The target was a DUF6794 domain-containing protein from a Saprospiraceae bacterium.

Target sequence: MVRSTKYIILALIVSCCSYLNGQNLVSTQAEYDSLYAINIKLTKINDVYIPKDLEDAHRRILKLTPASSIKKFKMGEELSVCEKLHFGIGRWMIYNWNFYDGSRLSHFLKQKGLLHPDDMAQFILRTLHKHLNKKEIDEKEIVEYLADKRKKAMEKKRNR

Starting binder sequence: MLKFKDEEEYQRYLKFKEEVKKLVKKYGENGDFERLEVAVYFKATDYDVTKEIYDEVVKEVLG

Folding the sequences together gives this model.
Amino acid sequence: MVRSTKYIILALIVSCCSYLNGQNLVSTQAEYDSLYAINIKLTKINDVYIPKDLEDAHRRILKLTPASSIKKFKMGEELSVCEKLHFGIGRWMIYNWNFYDGSRLSHFLKQKGLLHPDDMAQFILRTLHKHLNKKEIDEKEIVEYLADKRKKAMEKKRNR
Amino acid sequence: MLKFKDEEEYQRYLKFKEEVKKLVKKYGENGDFERLEVAVYFKATDYDVTKEIYDEVVKEVLG
């Protein structure tokens, strides 16, 4: 099946807009739970393959990404490059891998203590960067870092 | 419509646009749209382009 170049433009634009709005399309908690239970069993959502776990997510990113871009990512400073990529591949993962409404990947990541889609994306990127640089991965340290950063951000919003 | 902060940003925009054209030839003409999407996002990061520049380049090259 061949898609036109125009369709790709619309998909890229819609992905960014939908993420920025952050809206849940279901109207009740019961509807959300029912869709979630379905979504976490699917191998594809909206014709996009959903990785089953972290290693599969890394493999998928490496398969989809040009080698020169992976080399530049690997050579960058971990926190800086992962934060920059959040706008790009991070938001792409959140939207296409259905982190807000649930997927088998987001369900897997929730079991590690990652409750927010942004933290799920950052966890994937930071673990990939460590893996590519042959560093040991302390998953709990990364989860705690992301949770603390989110807590500090929420404290700033509370003063409004 | 685009307003550039300085000459360096304009040059990053031009380079990003040329890379997107190459990616469209490589992946778009073969129908490999998932690779195209991911590759364009990585290139946008490589050239440190803003969301506004990203959107305009995608519109210009793919419109």

All structures and binding outcomes reported here were computed, and none was measured.

The first variant changed V to I at position 49, in a binder loop. Benchmarked against the starting design, it ranked about equally for predicted binding. Neither sequence could be placed on the target with confidence, so the added methyl group had no identifiable role. The starting design remained the incumbent, the best design so far.

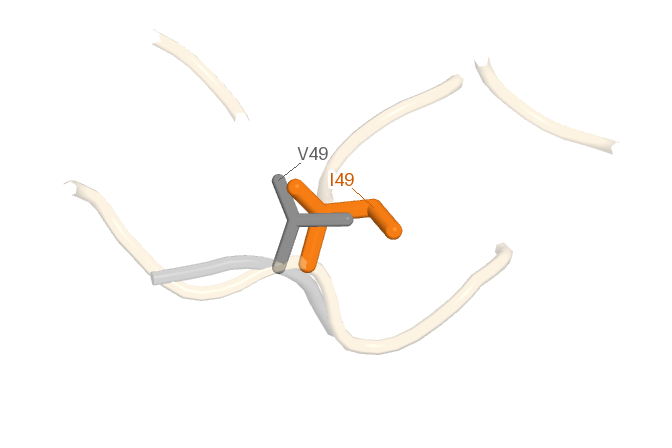
V to I at position 49, with the old side chain gray and the new one orange; target residues, blue in the close-ups, are too distant to appear here. In every panel, a dashed line is a polar contact in that particular model; some don't hold up in repeat predictions, and the text doesn't count them.

Mutating F to W at position 42, in the binder's second helix, appeared to enhance predicted affinity. A well-defined complex emerged, in which W42 lay against target T65, S69, I70, F73, L85 and I89 and formed a hydrogen bond to T65. Tryptophan offers a larger ring system than phenylalanine and adds an NH donor, a combination that plausibly suited this mostly hydrophobic site with its polar threonine. The variant became the incumbent.

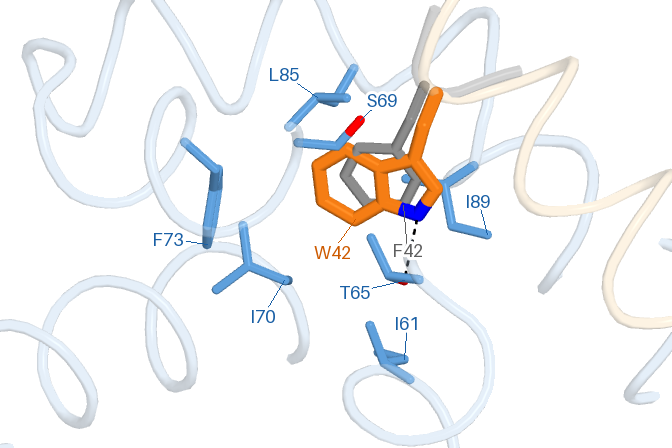
F to W at position 42, with target I61, T65, S69, I70, F73, L85 and I89.

The computed effect of T to V at position 45, also in the second helix, was negative. T45 had rested against target K84 and L85, whereas the variant had no reliable placement. Valine preserves the shape of threonine while replacing its hydroxyl with a methyl group, and the contacts did not reveal why this was unfavorable in this background. The mutation was dropped.

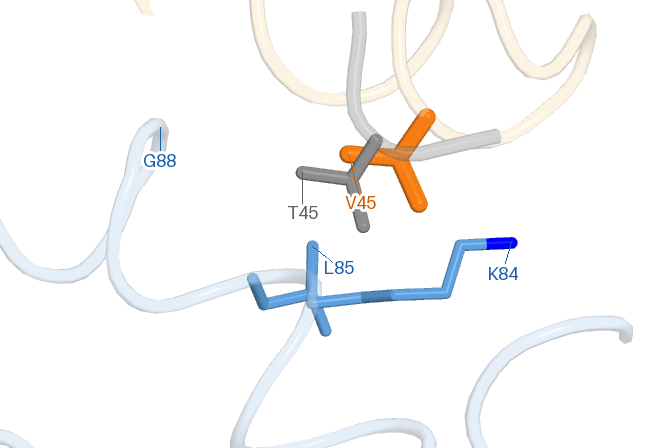
T to V at position 45, with target K84, L85 and G88.

When Y to F at position 47 was applied, predicted binding persisted essentially unchanged. This binder loop residue made no consistent contact with the target in either form, which suggested that its hydroxyl contributed little. The incumbent was retained.

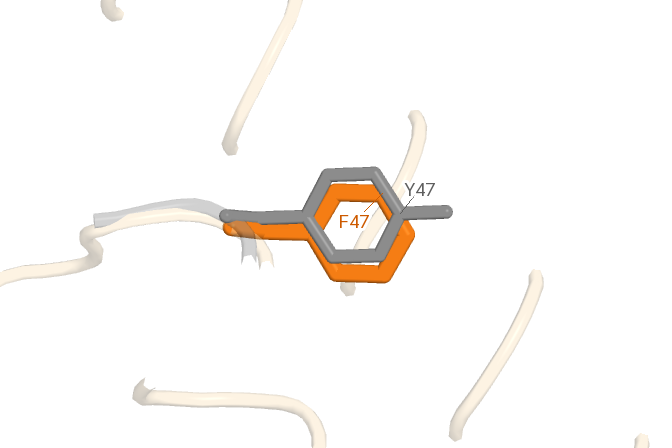
Y to F at position 47, with no target residue near enough to draw.

Substitution of A to K at position 39 sharply reduced modelled affinity and was rejected. A39, on the second helix, had sat against target P66, and with lysine the complex was no longer confidently predicted. A close approach to a proline ring probably left little room for a long side chain.

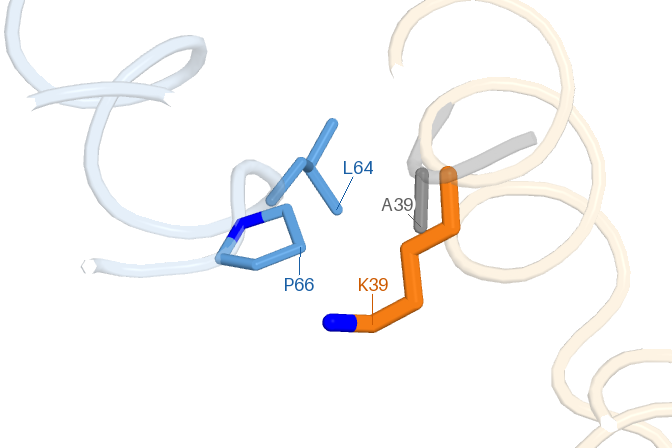
A to K at position 39, with target L64 and P66.

Against the incumbent, R to L at position 35 ranked far lower for predicted binding. R35, in the same helix, had donated a hydrogen bond to the backbone of target K63 while leaning on L64. Leucine is hydrophobic but has no side-chain donor, and the loss of that bond may explain why no dependable pose remained. Arginine was kept.

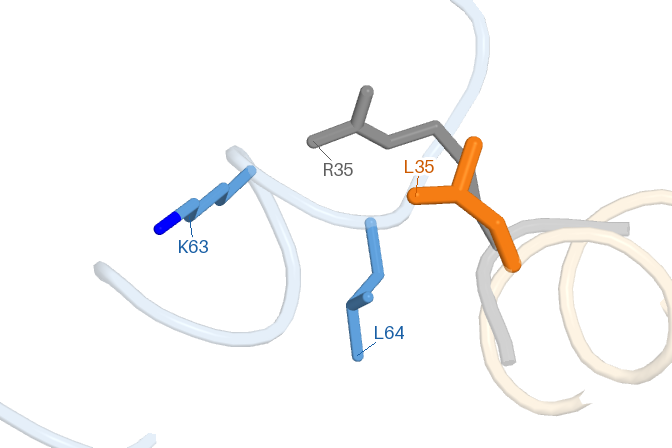
R to L at position 35, with target K63 and L64.

The mutation K to E at position 51, in the binder's third helix, seemed to leave predicted affinity intact. K51 had no persistent partner, while E51 formed a salt bridge with target R91. However, the pose shifted, and binder F33, E37 and L62 lost their packing against target I8, L12 and I9, respectively. These losses may have offset the favorable charge pair, and the incumbent stood.

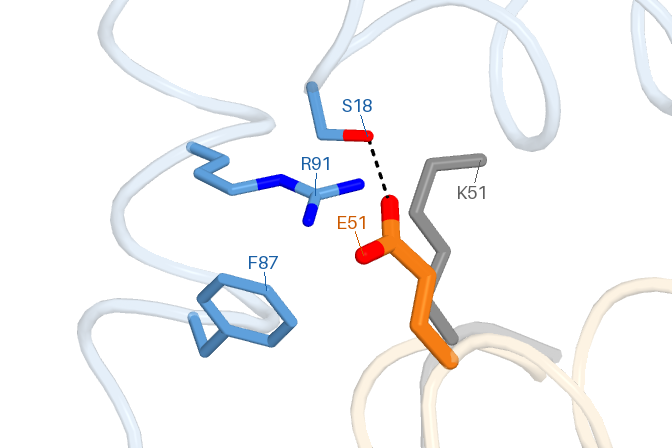
K to E at position 51, with target S18, F87 and R91.

The combined effect of Y to F at position 41, V to I at position 49 and K to E at position 51 on predicted binding was negative. F41, in the second helix, kept the tyrosine's contacts with target G88 and W92 and added V14. I49 grazed target F87, and E51 lay against F87 while pairing with R91. Elsewhere, binder R35 lost its hydrogen bond to target K63, and binder L62 left target I9. The cost may have arisen there, but it could not be assigned to one mutation. The set was discarded.

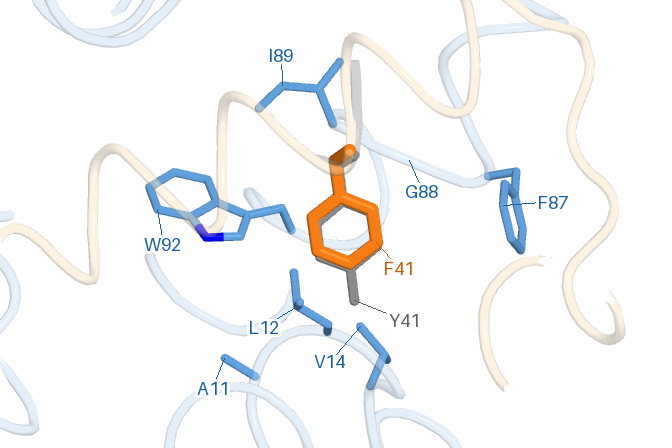
Y to F at position 41, with target L12, V14, G88, I89 and W92 among the residues shown.

With E to D at position 34, R to Y at position 35 and K to R at position 43, binding was expected to weaken greatly. No credible pose survived. In the incumbent, these second-helix residues had supplied a salt bridge from E34 to target R60, packing of E34 against target L64 and W92, and hydrogen bonds from R35 to target K63 and from K43 to target S68. Aspartate shortens the acid's reach and tyrosine lacks arginine's flexible, charged donor group, so either could have contributed. None of the mutations was adopted.

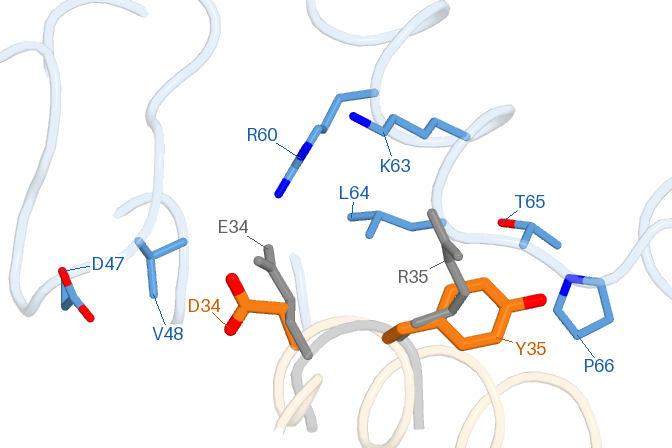
E to D at position 34 and R to Y at position 35, with target R60, K63, L64, T65 and P66 among those shown.

Substitution of F to Y at position 33 was approximately neutral with respect to computed affinity. Either ring, projecting from the second helix, packed against target I8, and the added hydroxyl found no hydrogen-bonding partner on the target. The incumbent was unchanged.

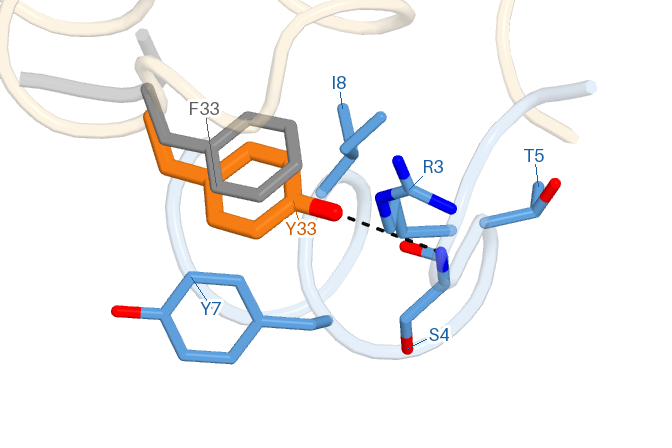
F to Y at position 33, with target R3, S4, T5, Y7 and I8.

Benchmarked against the incumbent, Y to F at position 54 ranked far higher for predicted binding and replaced it. Y54, in the third helix, had made no stable target contact, and F54 only brushed target R91. Binder D46 gained a salt bridge with target K72 while giving up a hydrogen bond to S69, and binder K43 lost its bond to target S68. Removing the hydroxyl may have let the helices settle differently, but the contacts did not account for so large a gain.

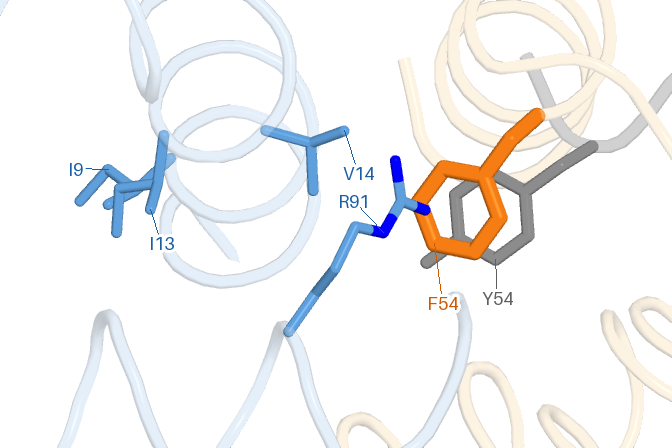
Y to F at position 54, with target I9, I13, V14 and R91.

Together, A to M at position 39, V to W at position 61 and L to M at position 62 appeared to diminish predicted affinity severely. M39 still met target P66. In the third helix, W61 reached target K6 where valine had had no partner, and M62 exchanged a marginal contact with target I8 for packing on L10. The pose shifted, bringing binder V24 and V58 against the target's N-terminal segment as well. Crowding at position 39 would be consistent with the lysine result, although it was not isolated here. The variant was rejected despite its new contacts.

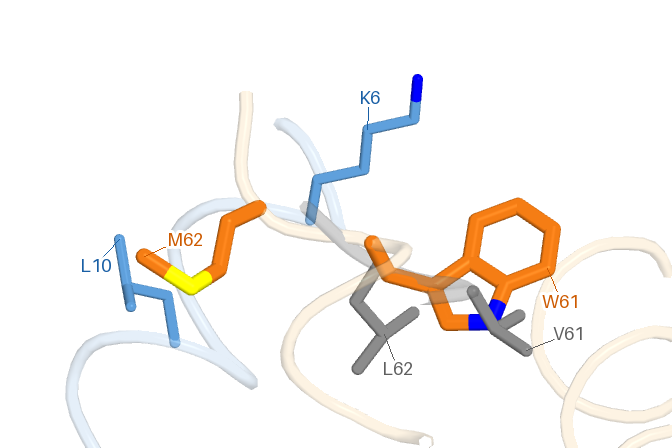
L to M at position 62 and V to W at position 61, with target K6 and L10 and the old binder laid onto the new pose.

The joint effect of Y to F at position 41, A to P at position 44, D to L at position 46 and K to E at position 51 on modelled binding was positive. In a shifted pose, F41 added target L12 and I89 to its contacts with G88 and W92, and formed a backbone-to-backbone hydrogen bond with I89. Whereas A44 had been unengaged, P44 packed against target K84, L85 and F87. L46 replaced the salt bridge to target K72 with nonpolar packing, and E51 met target F87 and paired with R91.

Binder W42 also reached target I61 and L125, and binder V38 reached T65, although binder T45 left target K84. A closer hydrophobic fit was a plausible explanation, but no single mutation could be credited. All four were carried forward, including two from a previously unfavorable combination.

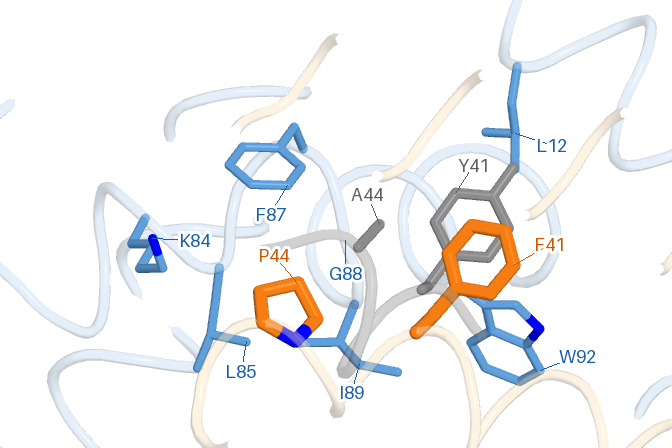
Y to F at position 41 and A to P at position 44, with target L12, K84, L85, F87, G88, I89 and W92.

On applying E to R at position 34, K to E at position 43 and L to Y at position 62, binding was predicted to weaken drastically, and the pose became uncertain. E34 had paired with target R60, so an arginine there probably turned attraction into repulsion. K43 had only skimmed target S68 and S69, while L62 had packed on target T5 and I9. The charge reversal at position 34 was the most obvious suspect, though it was not tested alone. The incumbent was kept.

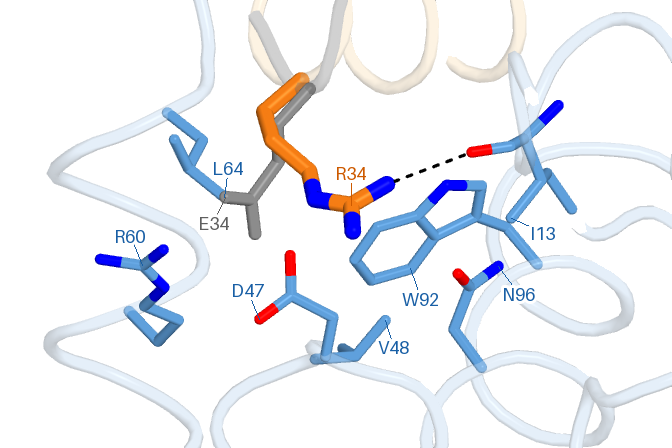
E to R at position 34, with target R60, L64, W92 and N96 among those shown.

A variant combining F to Y at position 33, V to T at position 38, L to V at position 46 and E to R at position 51 reduced computed affinity and was set aside. Position 33 stayed peripheral, and V46 still touched target K72. T38 gained a hydrogen bond to the backbone of target L64 but lost valine's contact with T65, placing a hydroxyl among hydrophobic L64, I89 and W92. R51 put a positive charge beside target R91 in place of the salt bridge. Either of these last two changes could have been costly, as could the loss of neighboring contacts, including that of binder R35 with target L64.

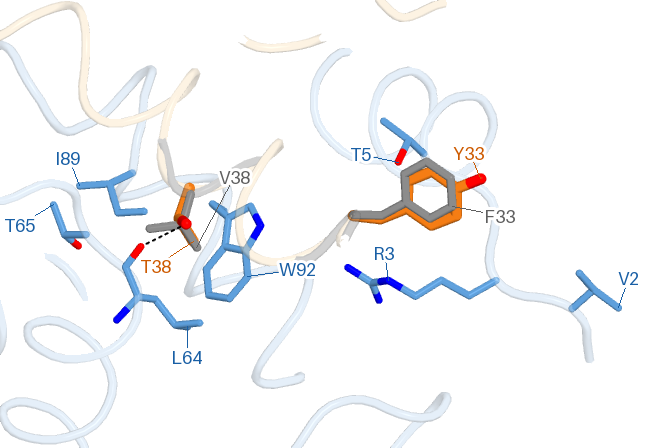
V to T at position 38 and F to Y at position 33, with target R3, T5, L64, T65, I89 and W92 among those shown.

Compared with the incumbent, the variant bearing T to V at position 45, L to E at position 46, and E to K at positions 51 and 52 ranked far lower for predicted binding. K51 and K52 made no lasting target contact, and in a displaced pose target R91 paired with E46 instead. Position 45 moved from target V81 and L85 to the fringe of F87 and G88. Binder Y47 gained contacts, but binder E34, V38 and F41 lost packing on target W92, I89 and L12, respectively. The relocated acid may have drawn the binder out of register. The mutations were not retained.

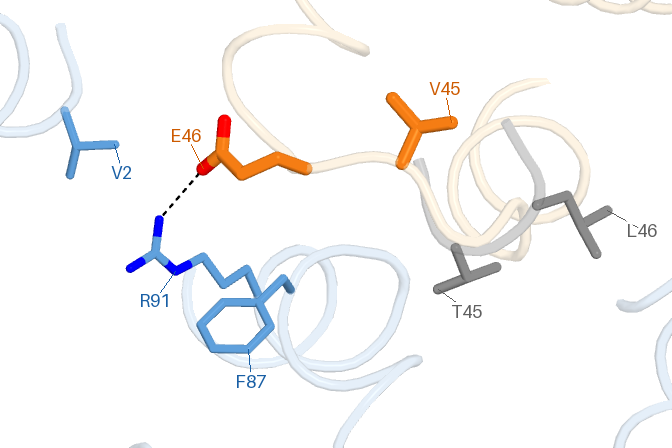
T to V at position 45 and L to E at position 46, with target V2, F87 and R91 and the old binder laid onto the new pose.

The mutation E to D at position 37 seemed to diminish modelled affinity greatly. E37, in the second helix, had formed a salt bridge with target R3 and hydrogen bonds with T5 and W92, whereas D37 retained only packing against W92. The pose moved, separating binder F41 from target L12 and I89, and binder W42 from target L125. Because the charge was conserved, the missing methylene pointed to reach as the likely requirement. Glutamate was kept.

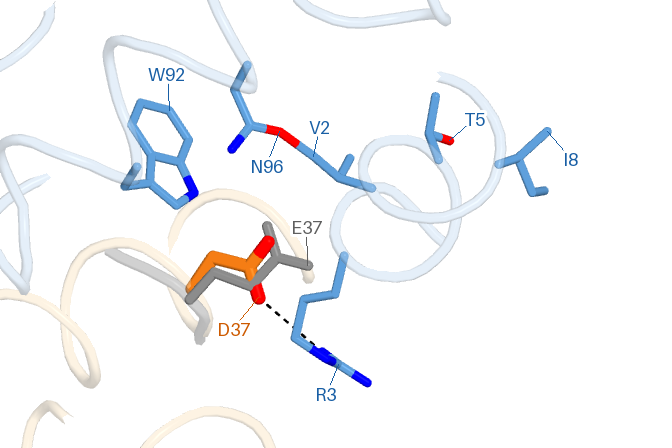
E to D at position 37, with target R3, T5, I8 and W92 among those shown.

The effect of T to V at position 45, applied alone to the current incumbent, was positive for predicted binding. T45 had contacted target V81 and L85, while V45 nestled against S69, K72, F73 and L85. Binder W42 extended to target L128, and backbone hydrogen bonding to target K84 passed from binder V49 to P44 and Y47. The same mutation had been unfavorable earlier, suggesting that the intervening changes had positioned this residue where a nonpolar side chain could fit. It was carried forward.

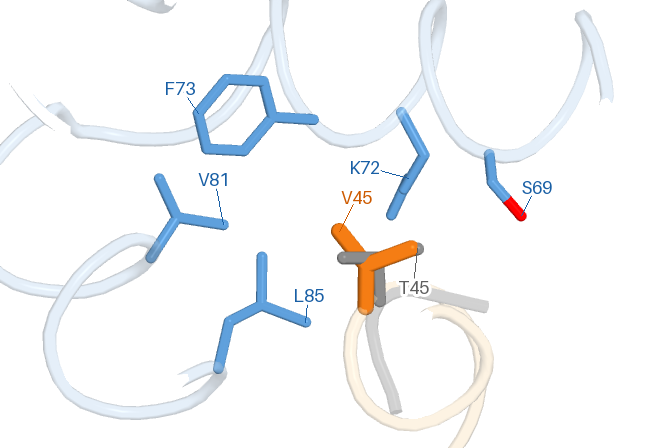
T to V at position 45, with target S69, K72, F73, V81 and L85.

When K to L at position 43, Y to F at position 47 and V to I at position 49 were applied together, binding was expected to strengthen. L43 lost the lysine's faint contact with target S68 and S69, F47 preserved the backbone hydrogen bond to target K84, and I49 remained at the margin of K84 and F87. Binder E37, F41 and V58 lost packing on target I8, L12 and I9, respectively. These contacts did not explain the improvement. The loop mutations had each been neutral in earlier backgrounds, but that did not establish L43 as the cause. All three were adopted.

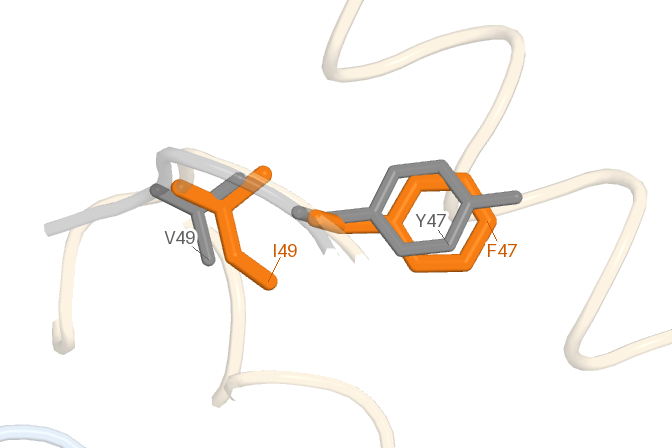
Y to F at position 47 and V to I at position 49, with no target residue near enough to draw.

This variant was the best overall, with a confidently modelled interface and far better predicted binding than the starting design.

Final binder sequence: MLKFKDEEEYQRYLKFKEEVKKLVKKYGENGDFERLEVAVFWLPVLFDITEEIFDEVVKEVLG

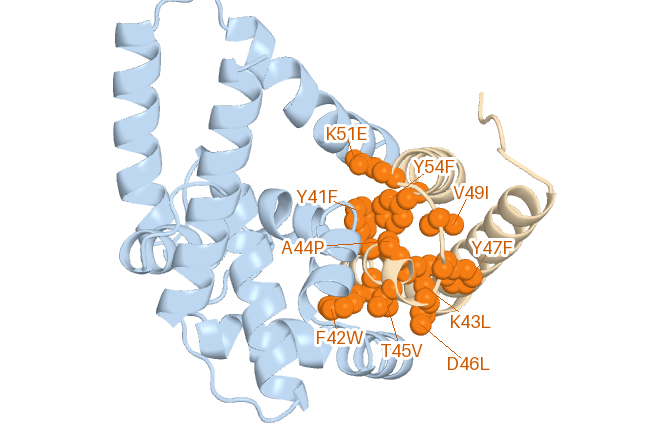
The final complex, with the target pale blue, the binder pale orange and the side chains that differ from the start as orange spheres.

The predictions favored an interface carried mainly by the binder's second helix. At its center was tryptophan at position 42, enclosed by target residues including I61, I70, F73, L85, I89 and L125 and hydrogen-bonded to T65. Nonpolar residues flanked it: V38 and F41 against target I89 and W92, a small alanine at position 39 against P66, P44 against F87, and V45 and L46 beside K72. Valine at position 45 was favored only after the surrounding interface had changed. From the third helix, phenylalanine was strongly preferred to tyrosine at position 54, and it finally lay against target F87 and G88.

Around this core, the predictions favored polar side chains of suitable charge and length. Binder E34 paired with target R60, R35 bonded to the backbone of K63, and E37 bonded to W92. Binder D48 paired with target K84, and E51 and D55 with R91, although positions 48 and 55 were never varied. The results argued against shortening the acid at position 37, replacing arginine at position 35 or enlarging position 39. On the weaker evidence of combined mutations, they also discouraged a polar residue at position 38 and positive charges facing target R60 or R91. Additional contacts with the target's N-terminal segment were no reliable guide to better predicted binding.